The target was a peptidase S9 prolyl oligopeptidase catalytic domain-containing protein from the PVC group of bacteria, possibly just one domain of it.

Target sequence: MKTTHCLCVLLLCLVVSLQAEEEAKSRADRKPVASELKKARGSFGGFGQYEFKLDGHRCIIVKPTTTARGKPWIWRARFFGHQPQADIALLKKGFHIAYIEVGGLFGNPAAVERWNLFYGYLTREHGLSSKVALEGMSRGGLIIYNWAGANPEKVSCIYGDAPVCDFRSWPGDLYRRRENREKPRGAWAACLKAYGLSEEQAKTYKGNPVDNLEPLAKAGIPLLHVCGGADQVVPVAENTAVLEKRYKALGGSIKVILKKGVGHHPHSLKDPEPIVSFVLKHSGAGK

Starting minibinder: VDISGMARDDQYDMLQDLRDEVEAAVMEEFLRRDGTIDPNDPEVRAFEAALDRFDDALDARYPR

Modelled complex:
Amino acid sequence: MKTTHCLCVLLLCLVVSLQAEEEAKSRADRKPVASELKKARGSFGGFGQYEFKLDGHRCIIVKPTTTARGKPWIWRARFFGHQPQADIALLKKGFHIAYIEVGGLFGNPAAVERWNLFYGYLTREHGLSSKVALEGMSRGGLIIYNWAGANPEKVSCIYGDAPVCDFRSWPGDLYRRRENREKPRGAWAACLKAYGLSEEQAKTYKGNPVDNLEPLAKAGIPLLHVCGGADQVVPVAENTAVLEKRYKALGGSIKVILKKGVGHHPHSLKDPEPIVSFVLKHSGAGK
Amino acid sequence: VDISGMARDDQYDMLQDLRDEVEAAVMEEFLRRDGTIDPNDPEVRAFEAALDRFDDALDARYPR
């Protein structure tokens, strides 16, 4: 009762804040200025951050001070800059970080094709390693696994953080059925639209990460998942546990770090060393 | 959570993720308290209305 009331009040406060910000933004920000977005140069954890567009899509590269042998890199799928401690530690080890906007696609074929374009650009024009470490938090699990399934020879390892492994779990909520709405809404409606699926078709869709692990196992791709053990948004039982069981049955290697009592947030680890060591070991940079 | 430095698609998606976290926690508390989720319960109705208002505000702030 008391916890439920506090959460409802917090949600209402967020609504009021969004509505007030929208009114302020609509008065001040009448048009996007693409050239101004392109000129932004920044710093990321003390490292040079470079922004540009590729085929109209916003891209970010963060360069290390000294590039490690083999030009290793980690591809951040979503939420660039969120919980960046592993990213910063890898930059200190000579990794590049890459990001391309891919929001609203839920790892669909268009997202995979955009990643194909960006991979080709990065390896051709920047000489980055032909095998990339993939990093995906939450919904970022969809694109990292779907791209790896189509490109297993191009992947050194996968780090998933509370990753979505099956869109029927999230955003579908089809296993627990906690929401009794007759129509898809919110992220679920957006996901169905991105895939061009009805809800009924989505129930039998066989293109989720948990459905296509064989190419990854055949390629010997090692996996690391860092998950909150109390996550009720992306439950371990419906995502990582299913993926772990299936991947091991295929002879694949996966490690799961379970954060006891932790929900969906915070992502990552306060001390990112287990993540950093995993990526270094499997990207050849630690040799 | 500070979202102001994220790309607009990431801002939208992070706010959706936070919304989903709140929904999951509140619905779980209703189940724990009542053994079921009654759609006619005034508290359930009020919460679903708040989610609808949040979803509408989010779509208005981040048109697609």

Every structure and binding outcome here is a computed prediction, with no experimental measurement behind it.

The R61Q form of the binder was predicted to grip the target about as tightly as the starting design, which remained the running best. In the binder's second helix, Arg61 had formed a salt bridge with target Glu21 and rested against Glu22 and the like-charged Lys25. Glutamine touched Leu18 instead. Losing an attraction and a repulsion together may have evened out.

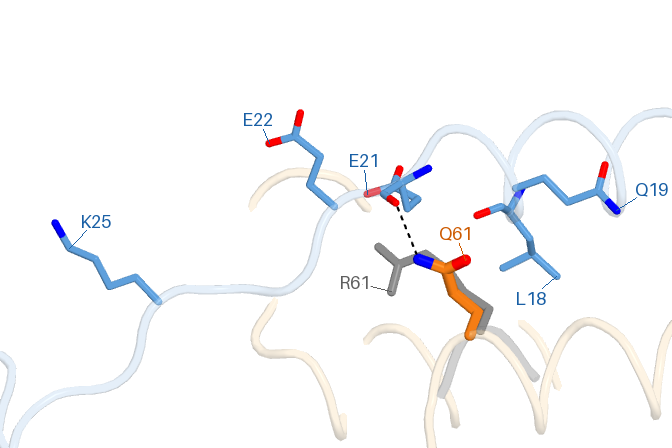
R61Q near target Leu18, Glu21, Glu22 and Lys25, with the old side chain gray, the new one orange and target residues blue. The close-ups each come from a single predicted structure, whose polar contacts are dashed; some don't hold up in repeat predictions, and the text doesn't count them.

With E21M, predicted binding weakened. The binder's own Glu21, in its first helix, had lain against target Val233. Methionine might seem a natural partner for valine, but the variant could not be placed reliably, and that contact alone did not explain the loss.

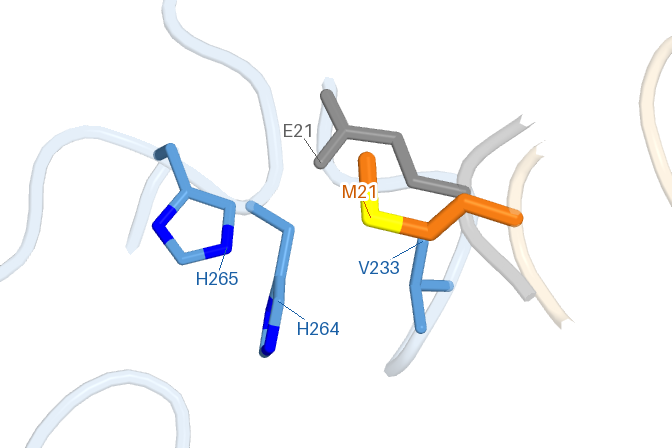
E21M beside target Val233, His264 and His265.

The binder with D13P and M14L underperformed the running best in the prediction, and its placement was uncertain. In the first helix, Asp13 had formed salt bridges with target Arg78 and Arg139, while Met14 nestled against Phe79, His82 and His265. Proline removes the charge and tends to disrupt helices, but either edit could have been responsible.

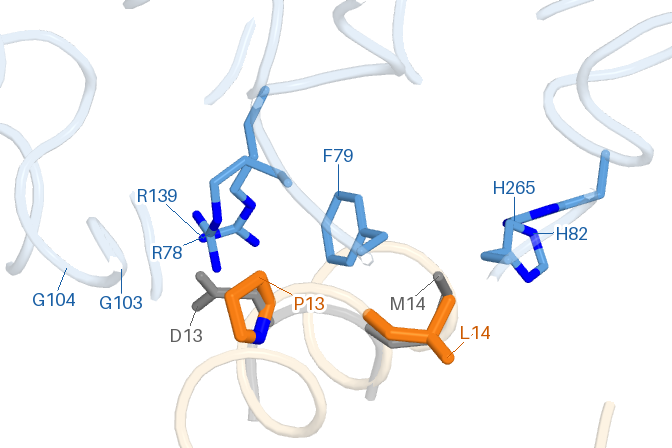
D13P and M14L laid onto the earlier design's pose, near target Arg78, Phe79, His82 and Arg139.

D13E against the running best was a predicted tie. Glutamate kept both salt bridges and added a hydrogen bond to the backbone of target Gly104, while binder Arg33 lost touch with target Met1. This site apparently accepted an acid of either length.

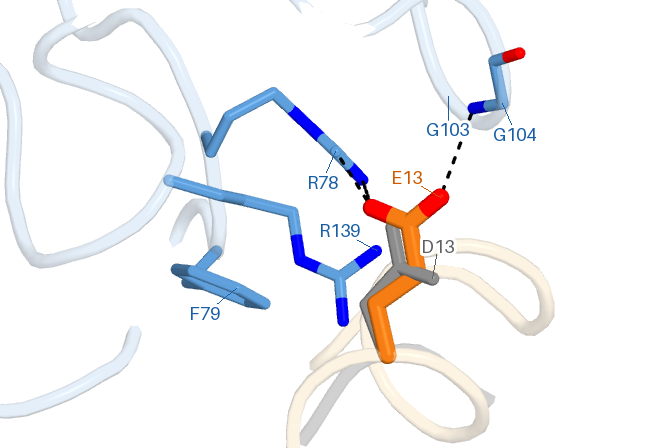
D13E with target Arg78, Phe79, Gly104 and Arg139.

Had M14L and A25H been adopted, the target would have been held more weakly, by the prediction. No dependable pose emerged. Branched leucine may have fitted the target's aromatic rings less well than flexible methionine. Alternatively, histidine may have crowded a first-helix spot where Ala25 had only grazed target Leu7 and Gln232.

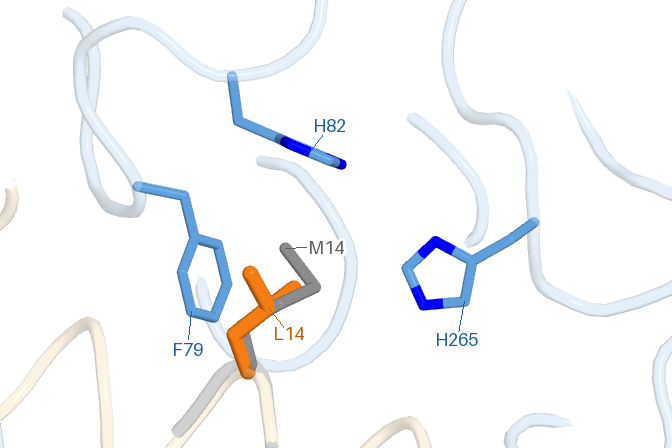
M14L near target Phe79, His82 and His265.

The form carrying D9T and E29L, both in the first helix, was expected to grip about as tightly as the running best. Thr9 replaced a like-charge encounter with target Glu101 with a hydrogen bond, but gave up Asp9's contacts with Arg78 and Gly103. Leu29 lost the hydrogen bond that Glu29 had made to the backbone of target Met1. The binder shifted, gaining contacts around target Val233, His264 and His265 and shedding others at the target's N-terminus, seemingly an even trade.

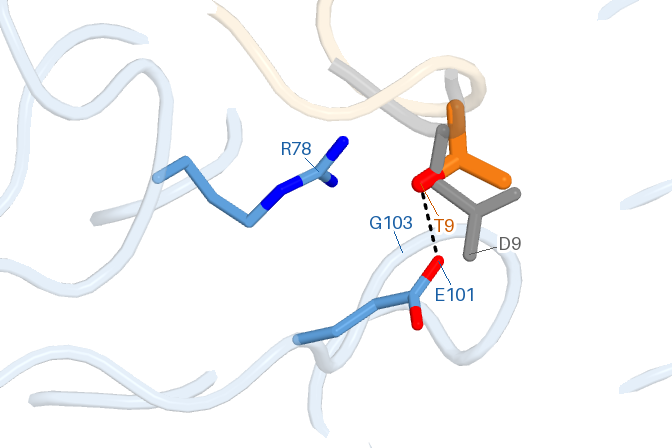
D9T among target Arg78, Glu101 and Gly103.

With L51I, modelled binding held steady. Leu51, in the second helix, had leaned on target Leu11, whereas isoleucine only brushed Arg185. Binder Phe30 also lost contact with target Thr4, suggesting that neither contact was essential.

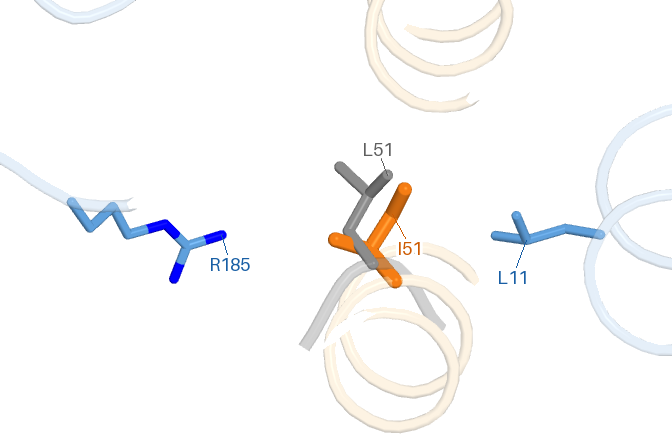
L51I with target Leu11 and Arg185.

The binder with E21Y was predicted to underperform the running best. Like methionine, tyrosine in place of the glutamate beside target Val233 left the pose uncertain. Both are bulkier and uncharged, so the site may have needed glutamate's size, its charge or both.

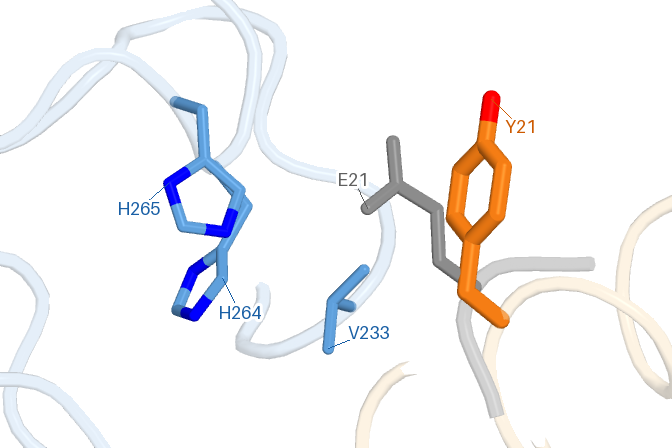
E21Y beside target Val233, His264 and His265.

E48I plus R53A, set against the running best, came out level in predicted binding. Both sat in the second helix. Ile48 skimmed target Arg181, as the glutamate had, and Ala53 gave up arginine's faint contact with target Leu12 and Val15. Elsewhere, binder Asp52 settled against target Arg185, while binder Arg19 came near the like-charged Arg181. The tie could have hidden opposing effects.

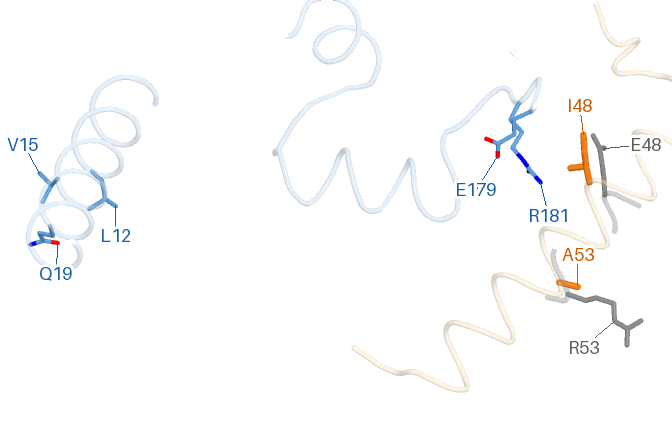
E48I and R53A with target Leu12, Val15, Glu179 and Arg181.

Adopting M14T and A60V would have loosened the predicted hold on the target, and the variant had no reliable pose. Threonine is probably too short to reproduce Met14's contacts with target Phe79, His82 and His265, while Ala60, in the second helix, had hardly touched target Glu22. Every variant replacing Met14 had fared worse, though each carried a second edit.

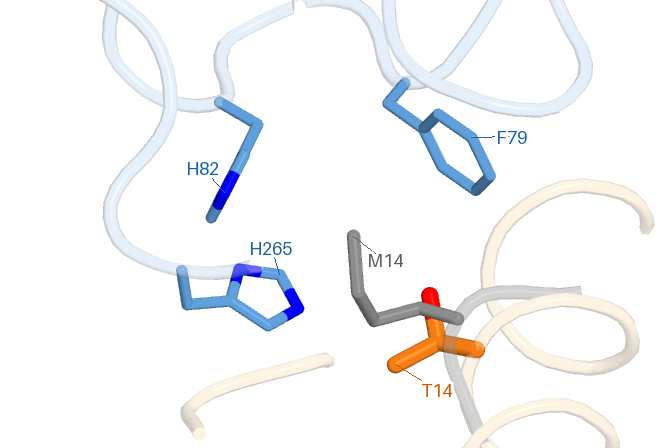
M14T near target Phe79, His82 and His265.

The form with D17E and E23Q, both in the first helix, gripped the target more tightly in the model and became the running best. Glu17 kept Asp17's salt bridge to target Arg139, and also reached Phe79 and hydrogen-bonded to Ser138 and His264. Gln23 lightly touched target Arg178 and Glu179, where Glu23 had made no lasting contact. The longer acid's reach was a plausible explanation, but removing a negative charge near Glu179 may also have helped.

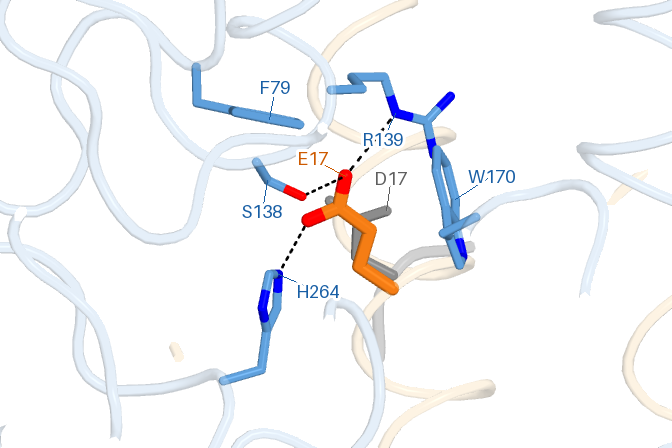
D17E among target Phe79, Ser138, Arg139 and His264.

With E21M on this new background, predicted binding weakened again. The glutamate had still rested on target Val233, and methionine again gave no trustworthy pose, strengthening the case for keeping the acid.

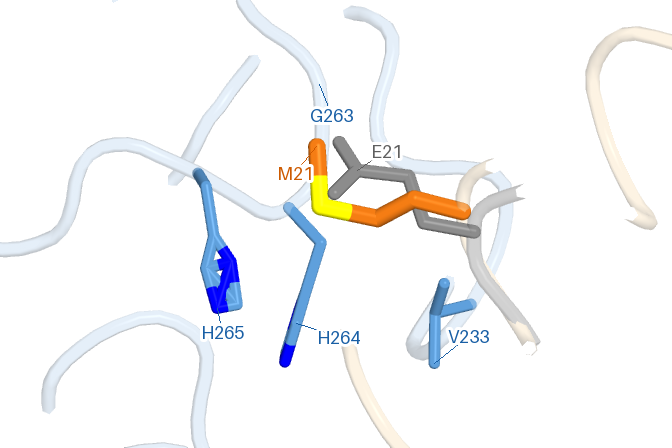
E21M laid onto the earlier design's pose, near target Val233, His264 and His265.

The binder with M6L and A7T was predicted to outbind the running best, and took its place. In the loop before the first helix, Leu6 kept methionine's contact with target His82 and added Phe79. Thr7 sat against target Tyr99, which alanine had scarcely reached. Binder Val1 also met target His265, while Asp9 lost contact with Gly103. Closer packing against the aromatic rings probably helped, though neither edit was tried alone.

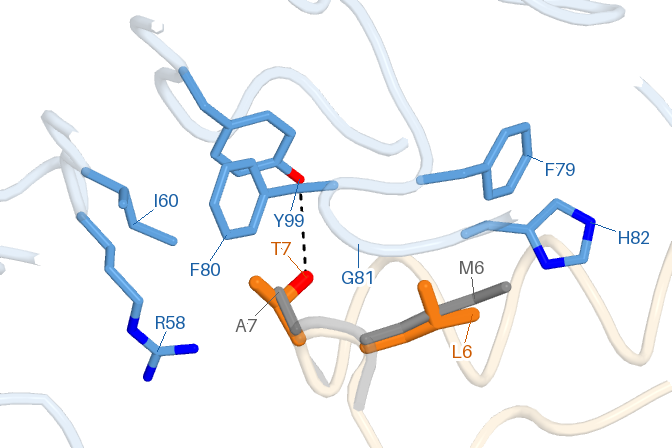
M6L and A7T near target Phe79, His82 and Tyr99, with the old binder laid onto the new pose.

E48I alone against the running best gave the variant a large predicted advantage, and it was carried forward. Glu48 had only grazed target Asn180, whereas isoleucine packed against Glu179, plausibly helped by the removal of a negative charge. Binder Arg19 and Asp20 gained contacts with target Tyr175, and Asp20 with Leu174, although contacts with His265, Ala187 and Trp170 were lost. The earlier tie involving E48I may have reflected a cost of R53A or the absence of the intervening edits, notably E23Q, which also lay near Glu179.

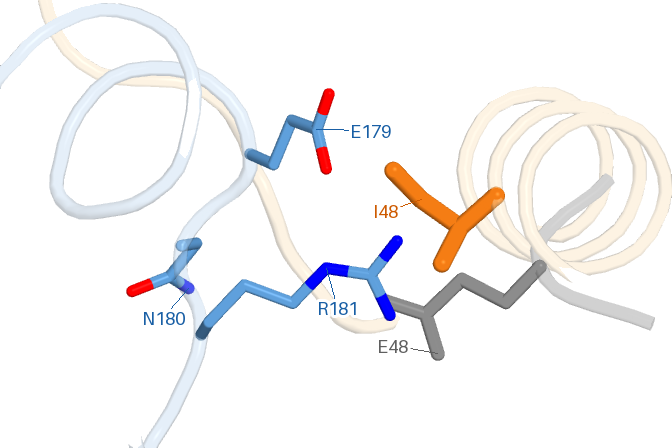
E48I beside target Glu179, Asn180 and Arg181.

Had R8P and N40A been adopted, the predicted hold would have been about equally tight, so the running best stayed. Pro8, at the start of the first helix, lost arginine's salt bridge to target Asp29 and only brushed Arg58. Loop position 40 made no consistent target contact with either side chain. That salt bridge appeared dispensable.

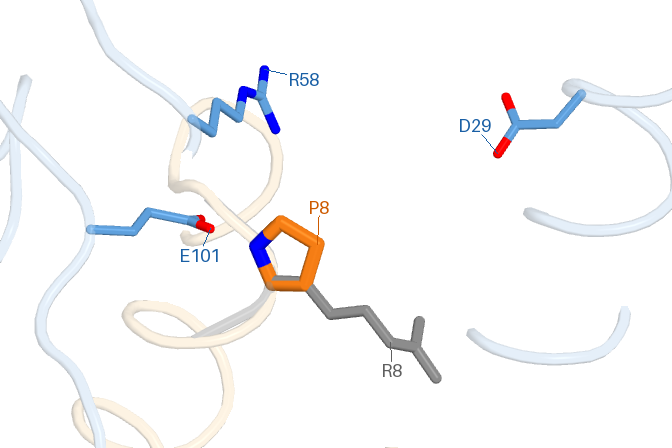
R8P with target Asp29, Arg58 and Glu101.

The best design overall carried M6L, A7T, D17E, E23Q and E48I. It had a confidently modelled interface and was predicted to bind far better than the start.

Final sequence: VDISGLTRDDQYDMLQELRDEVQAAVMEEFLRRDGTIDPNDPEVRAFIAALDRFDDALDARYPR

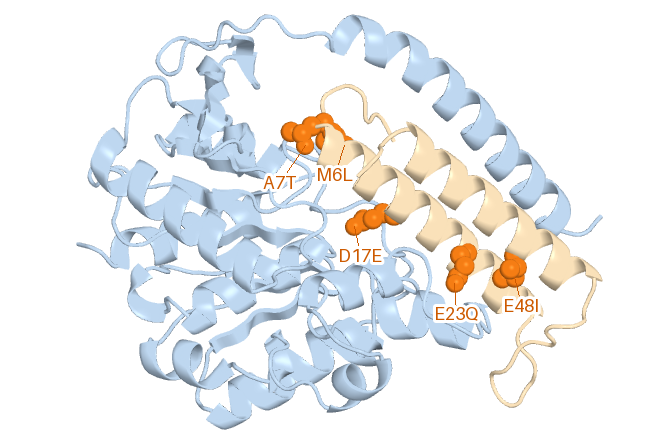
The final complex, with the target pale blue, the binder pale orange and side chains that differ from the start as orange spheres.

For this target, the predictions favor a first helix rich in acids. Binder Asp10, Asp13 and Glu17 engaged target Arg78 and Arg139, with either acid tolerated at position 13 and glutamate at 17 also reaching Ser138 and His264. Binder Glu21 is worth keeping: in the final model it hydrogen-bonded to target His265, and methionine and tyrosine both lowered predicted binding.

Around target Phe79, His82 and Tyr99, the predictions favor close packing from binder Leu6, Thr7 and Met14. Near target Glu179, they favor uncharged side chains, with glutamine at 23 and especially isoleucine at 48. Binder Phe47 and Phe54 covered the hydrophobic helix around target Leu11, though their importance went untested. Proline at 13 and replacements for Met14 are best avoided, on the evidence of paired edits only, while the salt bridges from binder Arg8 and Arg61 appeared to matter little.